# Mutating a minibinder against a YbjN domain-containing protein

The target is a YbjN domain-containing protein from Acidithiobacillus ferrivorans, possibly a single domain of it. The binding site spans several β-strands and neighboring helices and loops, mixing aromatic, aliphatic, polar and acidic side chains.

Target sequence: MRLLSEEEITLDVIRDVLKNVCHQVVEEDGSLWVSDESVSVGKKDGDSIVTFSFFIALPEHVDESTVRNVTLHCNDRYMFCKTIARDGYLEMYYQLDVAGGIFAHNIIHSIRRTSKIATGIVERLDALDLLNSGES

The starting binder, a helical protein of 93 residues: GDDFFKERVALFLSGQVKKVPKMKNPKIAYYFVMSPLLYFLRKAEDNPKRRKLIRKLMKKVSDLFRNPNLSLEEKSEEVKKIVEKFKKGELDD

Backbone model:
Amino acid sequence: MRLLSEEEITLDVIRDVLKNVCHQVVEEDGSLWVSDESVSVGKKDGDSIVTFSFFIALPEHVDESTVRNVTLHCNDRYMFCKTIARDGYLEMYYQLDVAGGIFAHNIIHSIRRTSKIATGIVERLDALDLLNSGES
Amino acid sequence: GDDFFKERVALFLSGQVKKVPKMKNPKIAYYFVMSPLLYFLRKAEDNPKRRKLIRKLMKKVSDLFRNPNLSLEEKSEEVKKIVEKFKKGELDD
Repeated sequence: MRLLSEEEITLDVIRDVLKNVCHQVVEEDGSLWVSDESVSVGKKDGDSIVTFSFFIALPEHVDESTVRNVTLHCNDRYMFCKTIARDGYLEMYYQLDVAGGIFAHNIIHSIRRTSKIATGIVERLDALDLLNSGES
Repeated sequence: GDDFFKERVALFLSGQVKKVPKMKNPKIAYYFVMSPLLYFLRKAEDNPKRRKLIRKLMKKVSDLFRNPNLSLEEKSEEVKKIVEKFKKGELDD
């Protein structure tokens, strides 16, 4: 178990931590894409917040009140994260505060929790017939 | 240029496609494949040409996943073919 100081927690270190447990971690325009989890990871230099993001397509003809209600439900249901409606999809942010340092395994735990929340939202949308699946 | 952009999109999508044959729920598999395309759509919000390229790719993937007669393994192989056409600028063909 490795303790990382706040200053050590850069995008490069986060990438190295994640590459130990993930098949594909790709750097793109100041963020990481973690294929195994379907999650983007961001951190700005000098910032104490690591952000994990994921994206879920919505059906083309879903009305605004339904999107608003789903967004409120997700924000009420899932702690430590924020769901935002975009044009045709949901974007979600899970944020980890690393001020004062964290253990390296907490980064791995956080991305796995993010992926679990994503799956939960997808399953909920499916149950409400609000998931854009391509098959419907 | 746009060739580099297309290669980056293809790289992300190829990474997602590898997991598709192991999944049981085609709706979850569709989410997994579409997710990186939405990431790039978000990143390209001020670039109409790139957004158009991404939306075209999204349409091809959506149409593919609407085919109930293809297994997830077959859909994975078809996504690989779609990715190669996208890299070459041949999706309209």

The binder meets the target mainly through its first two helices. All structures and binding effects described here are predicted by a model, and none was measured at the bench. Each mutant is built from and compared with the baseline, the best design up to that point.

## 1. What does Leu38→Phe do?

It is predicted to weaken binding greatly, so leucine stays. In binder helix 2, Leu38 rests against target Phe55, Ile56, Ala57 and Tyr89. Phenylalanine loses Ile56, and nearby binder Ser35 loses its hydrogen bond to target Ser38. The rigid ring may be too bulky for the helix to sit as before.

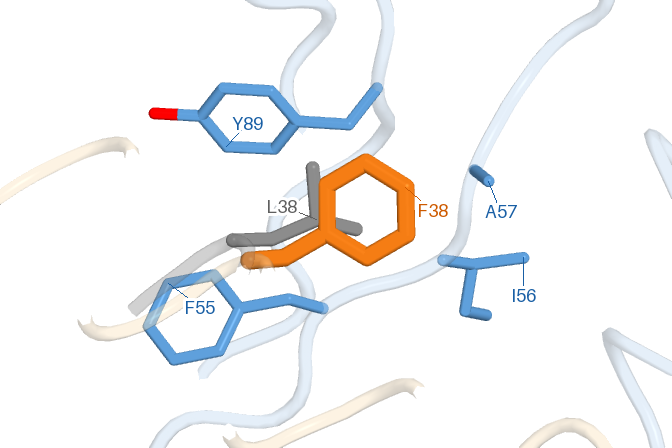
Leu38→Phe, with the old side chain in gray, the new one in orange, and target Phe55, Ile56, Ala57 and Tyr89 in blue. The close-ups each come from a single predicted structure, whose polar contacts are dashed; only those that persist from model to model count as bonds in the text.

## 2. How does Phe12→Glu fare?

It ranks about level with the baseline and is not kept. Phe12, in binder helix 1, lies against target Val26, Glu28 and Trp33. Glutamate retains Val26 and Trp33 and hydrogen-bonds to target Gln24, Trp33 and Ser35 as the binder shifts position. These bonds may offset losses elsewhere, including the salt bridge from binder Lys27 to target Asp126.

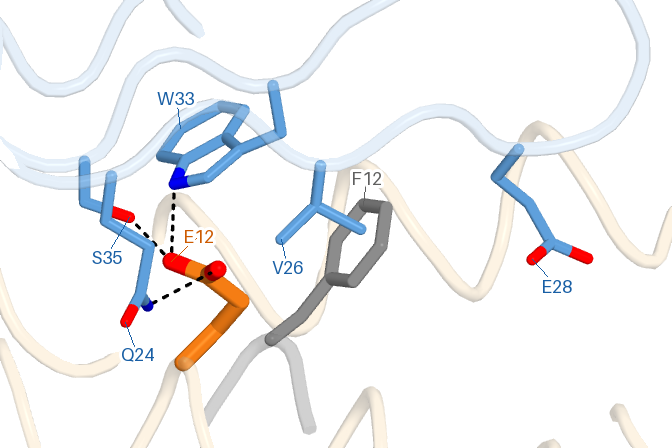
Phe12→Glu beside target Gln24, Val26, Glu28, Trp33 and Ser35.

## 3. What comes of Gln16→Ile + Phe32→Gln + Arg42→Glu?

Predicted affinity decreases sharply, and the set is dropped. In binder helix 1, Ile16 cannot make glutamine's hydrogen bonds to target Trp33 and Ser38. In helix 2, Gln32 adds hydrogen bonds to target Glu37 and Ser38, while Glu42 trades a salt bridge with target Glu91 for a hydrogen bond to target Tyr89. A negative charge near Glu91 is plausibly costly, though its effect is not isolated.

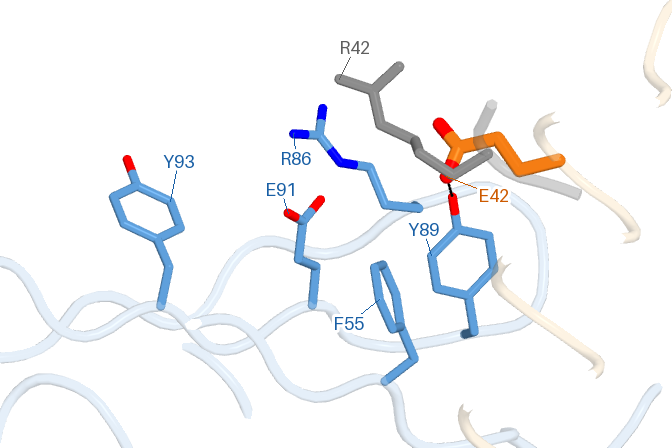
Arg42→Glu with target Phe55, Arg86, Tyr89 and Glu91.

## 4. How does Tyr39→His compare?

It ranks far lower and is discarded. Tyr39, in binder helix 2, touches target Glu28, Trp33, Ser40 and Phe55 and hydrogen-bonds to target Ser31. Histidine keeps the aromatic neighbors and bonds to Ser40, but no longer reaches Glu28 or Ser31. Its smaller, more polar ring probably fills this space less well.

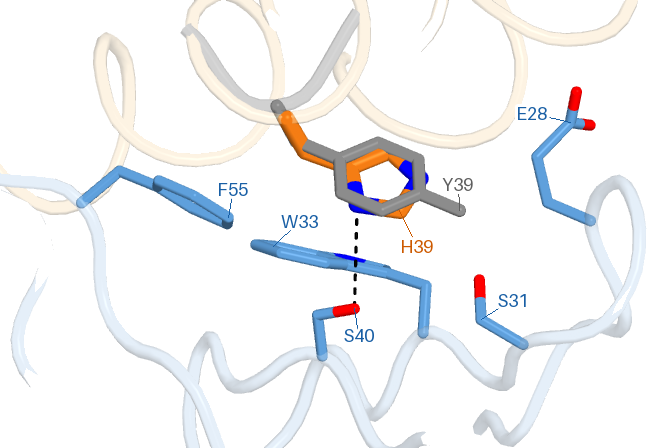
Tyr39→His among target Glu28, Ser31, Trp33, Ser40 and Phe55.

## 5. What is the effect of Pro36→Gln?

The calculation strongly disfavors it, so proline remains. At this position in binder helix 2, both residues contact target Trp33, and glutamine adds a hydrogen bond to target Ser35. Elsewhere, binder Phe12 loses contact with target Glu28. The contacts do not clearly explain so large a drop, although partly burying a polar amide could cost more than one hydrogen bond repays.

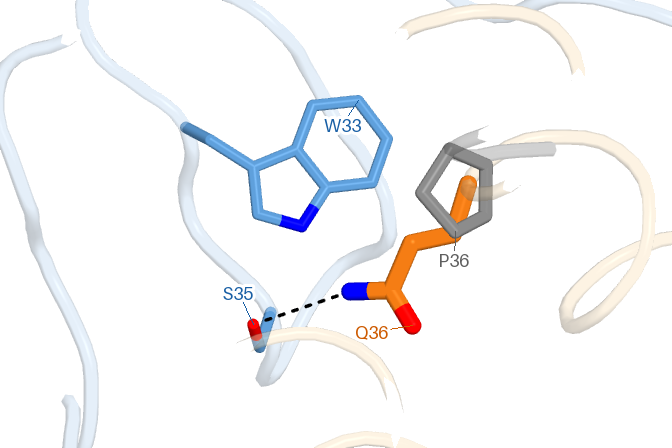
Pro36→Gln next to target Trp33 and Ser35.

## 6. Where does Phe12→Arg + Tyr31→Phe + Leu41→Tyr rank?

It ranks much lower, leaving the baseline unchanged. Binder Arg12 still touches target Val26 and Trp33 and forms a salt bridge with Glu28. In binder helix 2, Phe31 adds target Phe54 to its neighbors Ile56 and Val122, and Tyr41 leans on target Tyr89, which leucine only grazed. Binder Arg8 loses its hydrogen bond to the target Glu27 backbone, but the contacts point to no single cause.

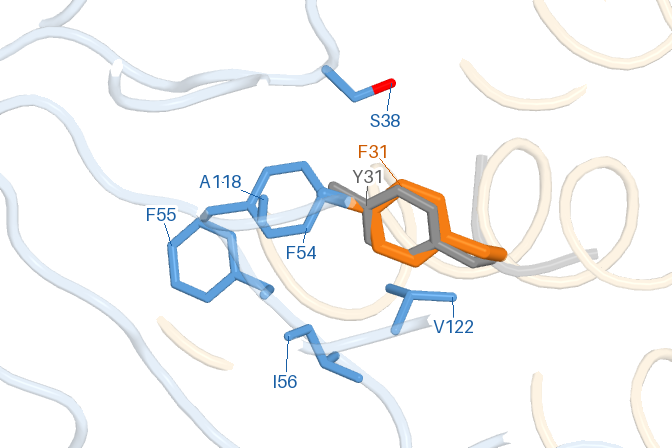
Tyr31→Phe near target Phe54, Ile56 and Val122.

## 7. What happens with Tyr39→Asn?

Predicted binding is weaker, and the mutation is set aside. Asparagine still meets target Trp33 and Phe55 but gives up Glu28, Ser40 and the hydrogen bond to Ser31. As with histidine, a smaller polar side chain seems a poor match here. Size alone cannot be the explanation, since asparagine is smaller than histidine and costs less.

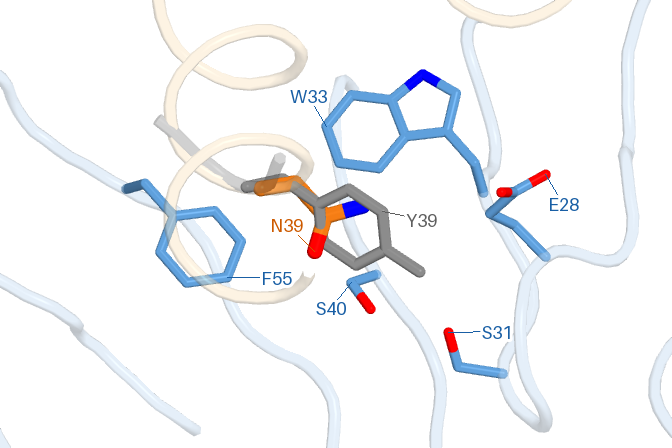
Tyr39→Asn with target Glu28, Ser31, Trp33, Ser40 and Phe55.

## 8. What does Pro26→Lys change?

Predicted affinity is essentially unchanged, and the baseline stands. Pro26, at the start of binder helix 2, has no steady target partner, and lysine only brushes target Glu135. A charge at the rim, probably surrounded by water, may have little to contribute.

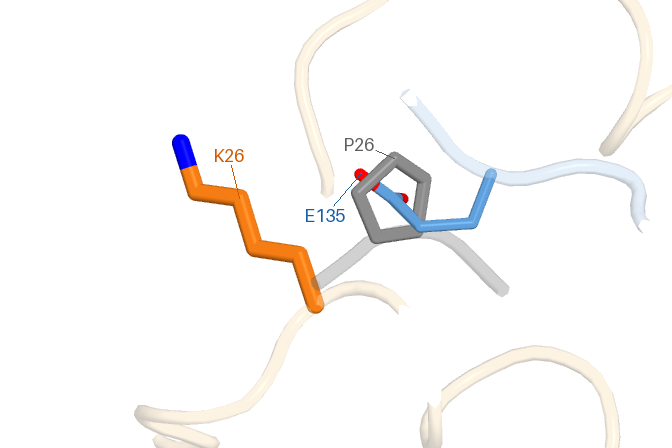
Pro26→Lys and target Glu135.

## 9. How does Tyr39→Phe fare?

It is predicted to strengthen binding and becomes the baseline. Removing the hydroxyl ends the hydrogen bond to target Ser31, but the ring still touches that residue along with Glu28, Trp33, Ser40 and Phe55. Binder Phe32 also gains contact with target Phe54. Together with the histidine and asparagine mutants, this suggests that the six-membered aromatic ring matters more than the hydrogen bond.

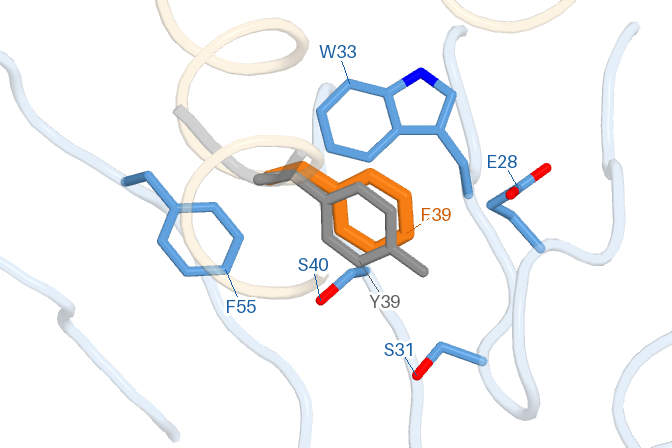
Tyr39→Phe amid target Glu28, Ser31, Trp33, Ser40 and Phe55.

## 10. What follows from Arg42→Lys?

The calculation shows no clear preference, so arginine stays. Lysine preserves the salt bridge with target Glu91 and the contact with Phe55, though it no longer rests against target Arg86 or Tyr89. Both side chains lie near the like charge of Arg86. Their shared positive charge probably lets them do much the same job.

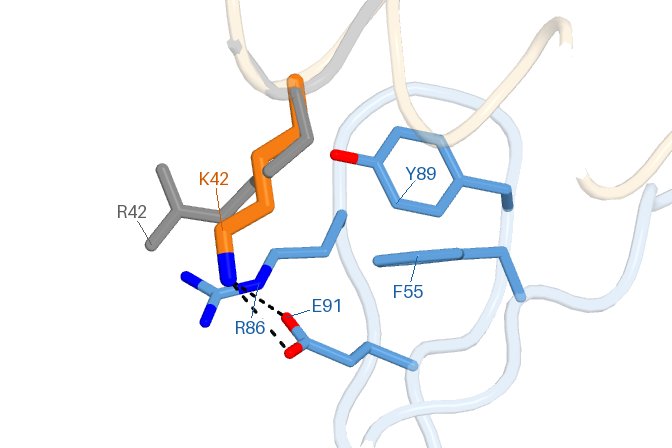
Arg42→Lys beside target Phe55, Arg86, Tyr89 and Glu91.

## 11. How does Pro36→Val + Leu38→Ala + Arg66→Lys compare?

Predicted affinity increases, and all three mutations enter the baseline. Binder Val36 keeps a nonpolar contact with target Trp33. Binder Ala38 loses target Ile56 but retains Phe55, Ala57 and Tyr89, while Lys66, in binder helix 3, just grazes target Glu135.

Along binder helix 2, Tyr31 now reaches target Leu125, Phe32 reaches target Val122, and Leu41 reaches target Gly88. Trimming a side chain and removing a proline may let the helix settle more closely, but no single mutation can be credited.

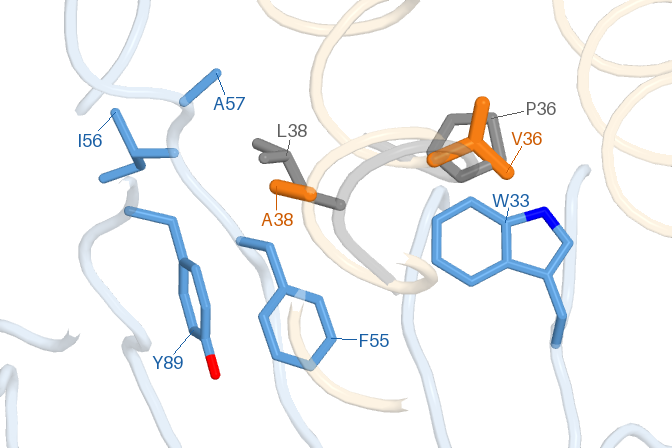
Leu38→Ala + Pro36→Val with target Trp33, Phe55, Ile56, Ala57 and Tyr89.

## 12. What does Ala38→Met do?

This mutant ranks lower, so alanine is retained. Methionine touches the same target residues, Phe55, Ala57 and Tyr89, but binder Tyr31, Phe32 and Leu41 lose target Leu125, Phe54 and Gly88, respectively. As with phenylalanine at this position, added bulk appears to disturb the fit of the surrounding helix.

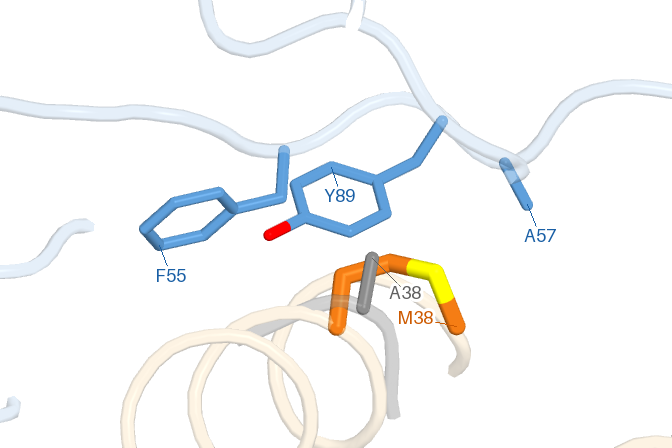
Ala38→Met facing target Phe55, Ala57 and Tyr89.

## 13. What results from Phe32→Trp + Phe39→Lys + Lys75→Arg?

Predicted binding is much weaker, and none of the three is kept. Binder Trp32 leaves target Phe54, Thr119 and Val122 for the acidic Asp36 and Glu37. Binder Lys39 loses target Glu28 and Ser40 and brings a charge beside Trp33 and Phe55. Either change could spoil the hydrophobic fit. Position 75, in binder helix 4, has no lasting target contact before or after.

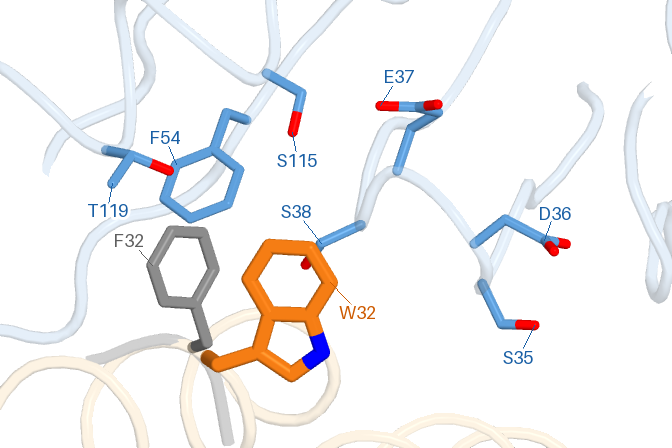
Phe32→Trp near target Asp36, Glu37, Ser38, Phe54 and Thr119.

## 14. Where does Arg8→Gln + Met58→Leu + Lys75→Gln land?

It is strongly disfavored by the calculation and goes no further. Arg8, in binder helix 1, forms a salt bridge with target Glu28 and hydrogen-bonds to the Glu27 backbone. Glutamine replaces these with a hydrogen bond and contact to Glu28. In binder helix 3, Leu58 scarcely reaches target Ala57, where methionine rested, and binder position 75 still has no steady partner. The lost charge pair is a plausible but unconfirmed cause.

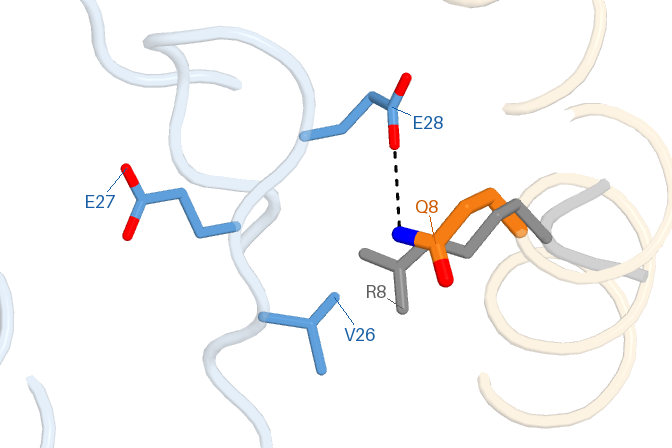
Arg8→Gln alongside target Val26, Glu27 and Glu28.

## 15. What is the effect of Lys19→Glu + Asn25→Ser + Arg55→Lys?

The ranking hardly moves, and the baseline is retained. In binder helix 1, Glu19 exchanges hydrogen bonds to target Ser35 and Ser38 for one to Gln24, and sits near the like charge of target Asp36. Binder Ser25, in a loop, loses a hydrogen bond to target Asp126, and Lys55 in binder helix 3 loses a salt bridge with target Asp87. These links may matter little, or new hydrogen bonds from binder Gly15 and Gln16 may compensate.

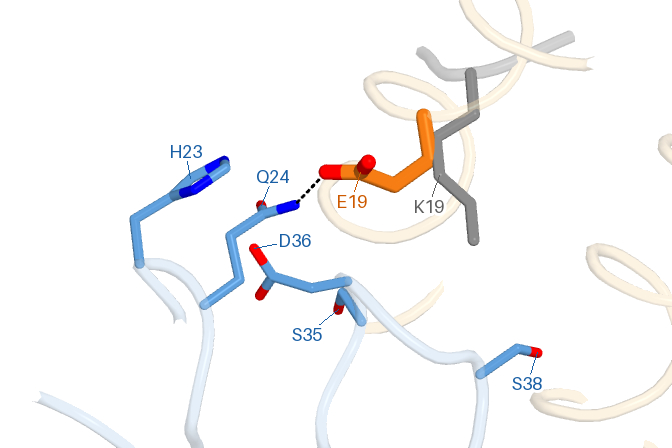
Lys19→Glu with target Gln24, Ser35, Asp36 and Ser38.

## 16. How does Tyr30→Leu + Ser35→Val + Arg55→Leu fare?

Predicted affinity decreases steeply, so the mutant is dropped. In binder helix 2, position 30 has no steady target contact either way, while Val35 meets target Trp33 instead of Phe54. Binder Gln16 and Lys19 lose their hydrogen bonds to target Ser38, and binder Leu55 cannot pair with target Asp87. That salt bridge also vanished in the previous mutant with little net effect, which hints at crowding by the branched valine without proving it.

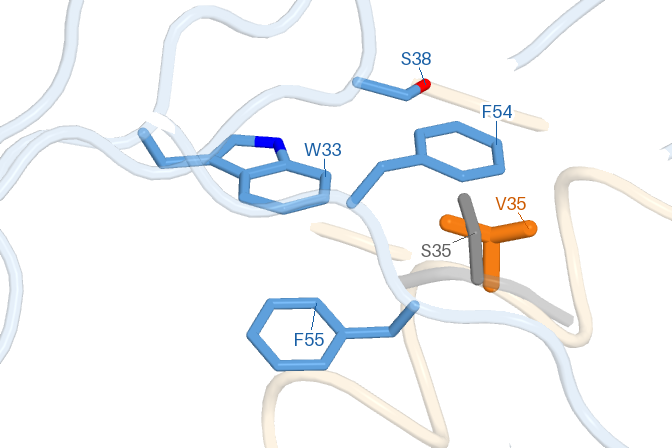
Ser35→Val among target Trp33, Ser38, Phe54 and Phe55.

## 17. What happens with Gly15→Pro + Phe39→Tyr + Arg42→Lys?

The combination is favored by the calculation and becomes the baseline. In binder helix 1, Pro15 rests against target Ser35, whereas glycine only skimmed target Gln24, and binder Gln16 gains hydrogen bonds to the target backbone at Ser35 and Asp36. Binder Tyr39 keeps target Trp33, Ser40 and Phe55 but loses Glu28. Binder Lys42 gains a salt bridge with target Glu91 and is no longer close to target Arg86.

In earlier single mutants, tyrosine ranked below phenylalanine and lysine was level with arginine. The gain may therefore come from the proline or from the changed surroundings, which this mutant cannot distinguish.

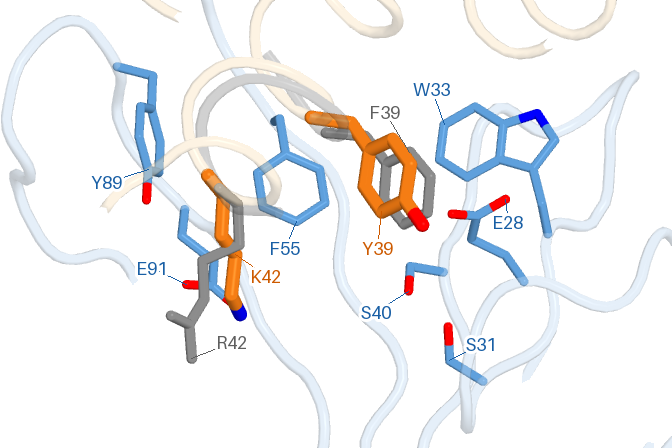
Phe39→Tyr + Arg42→Lys with target Trp33, Ser40, Phe55, Tyr89 and Glu91.

## Which design ranks highest overall?

Mutant 17 does, with predicted binding far stronger than at the start. It carries Gly15→Pro + Pro36→Val + Leu38→Ala + Arg42→Lys + Arg66→Lys, with binder position 39 back at tyrosine, and its interface is modelled with confidence.

Its sequence: GDDFFKERVALFLSPQVKKVPKMKNPKIAYYFVMSVLAYFLKKAEDNPKRRKLIRKLMKKVSDLFKNPNLSLEEKSEEVKKIVEKFKKGELDD

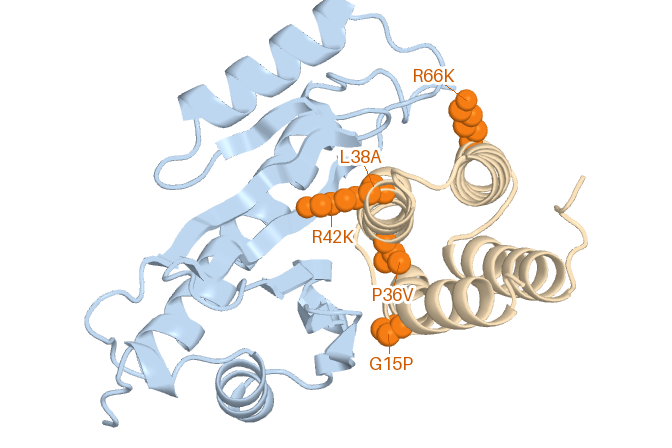
The final complex, with the target in pale blue, the binder in pale orange, and side chains that differ from the start as orange spheres.

## What does this target want from a binder?

The predictions favor a closely fitting helix across target Trp33, Phe54, Phe55, Ala57 and Tyr89. Single mutations give the clearest guidance: binder position 39 does best with phenylalanine or tyrosine, and position 38 fares worse when enlarged, with alanine in the best design. Position 36 suits a compact nonpolar residue such as valine. Less directly, the results support a small serine at binder position 35, and binder Tyr31 and Phe32 against the hydrophobic patch around target Val122.

Around this core, the favored design pairs positive side chains with target acids: binder Arg8 with Glu28, Lys42 with Glu91, and Arg51 and Arg55 with Asp87, though the Arg55 bridge appears dispensable. Binder helix 1 also contributes Phe12 against target Val26 and Trp33, Pro15 against target Ser35, and hydrogen bonds from Gln16.

The predictions disfavor histidine or asparagine at binder position 39, glutamine at 36, and phenylalanine or methionine at 38. Glutamine at 8, tryptophan at 32, valine at 35, lysine at 39 and glutamate at 42 also deserve caution, although each was tried only alongside other mutations. An added hydrogen bond or salt bridge does not by itself raise predicted affinity, so each is best judged by how the rest of the interface responds.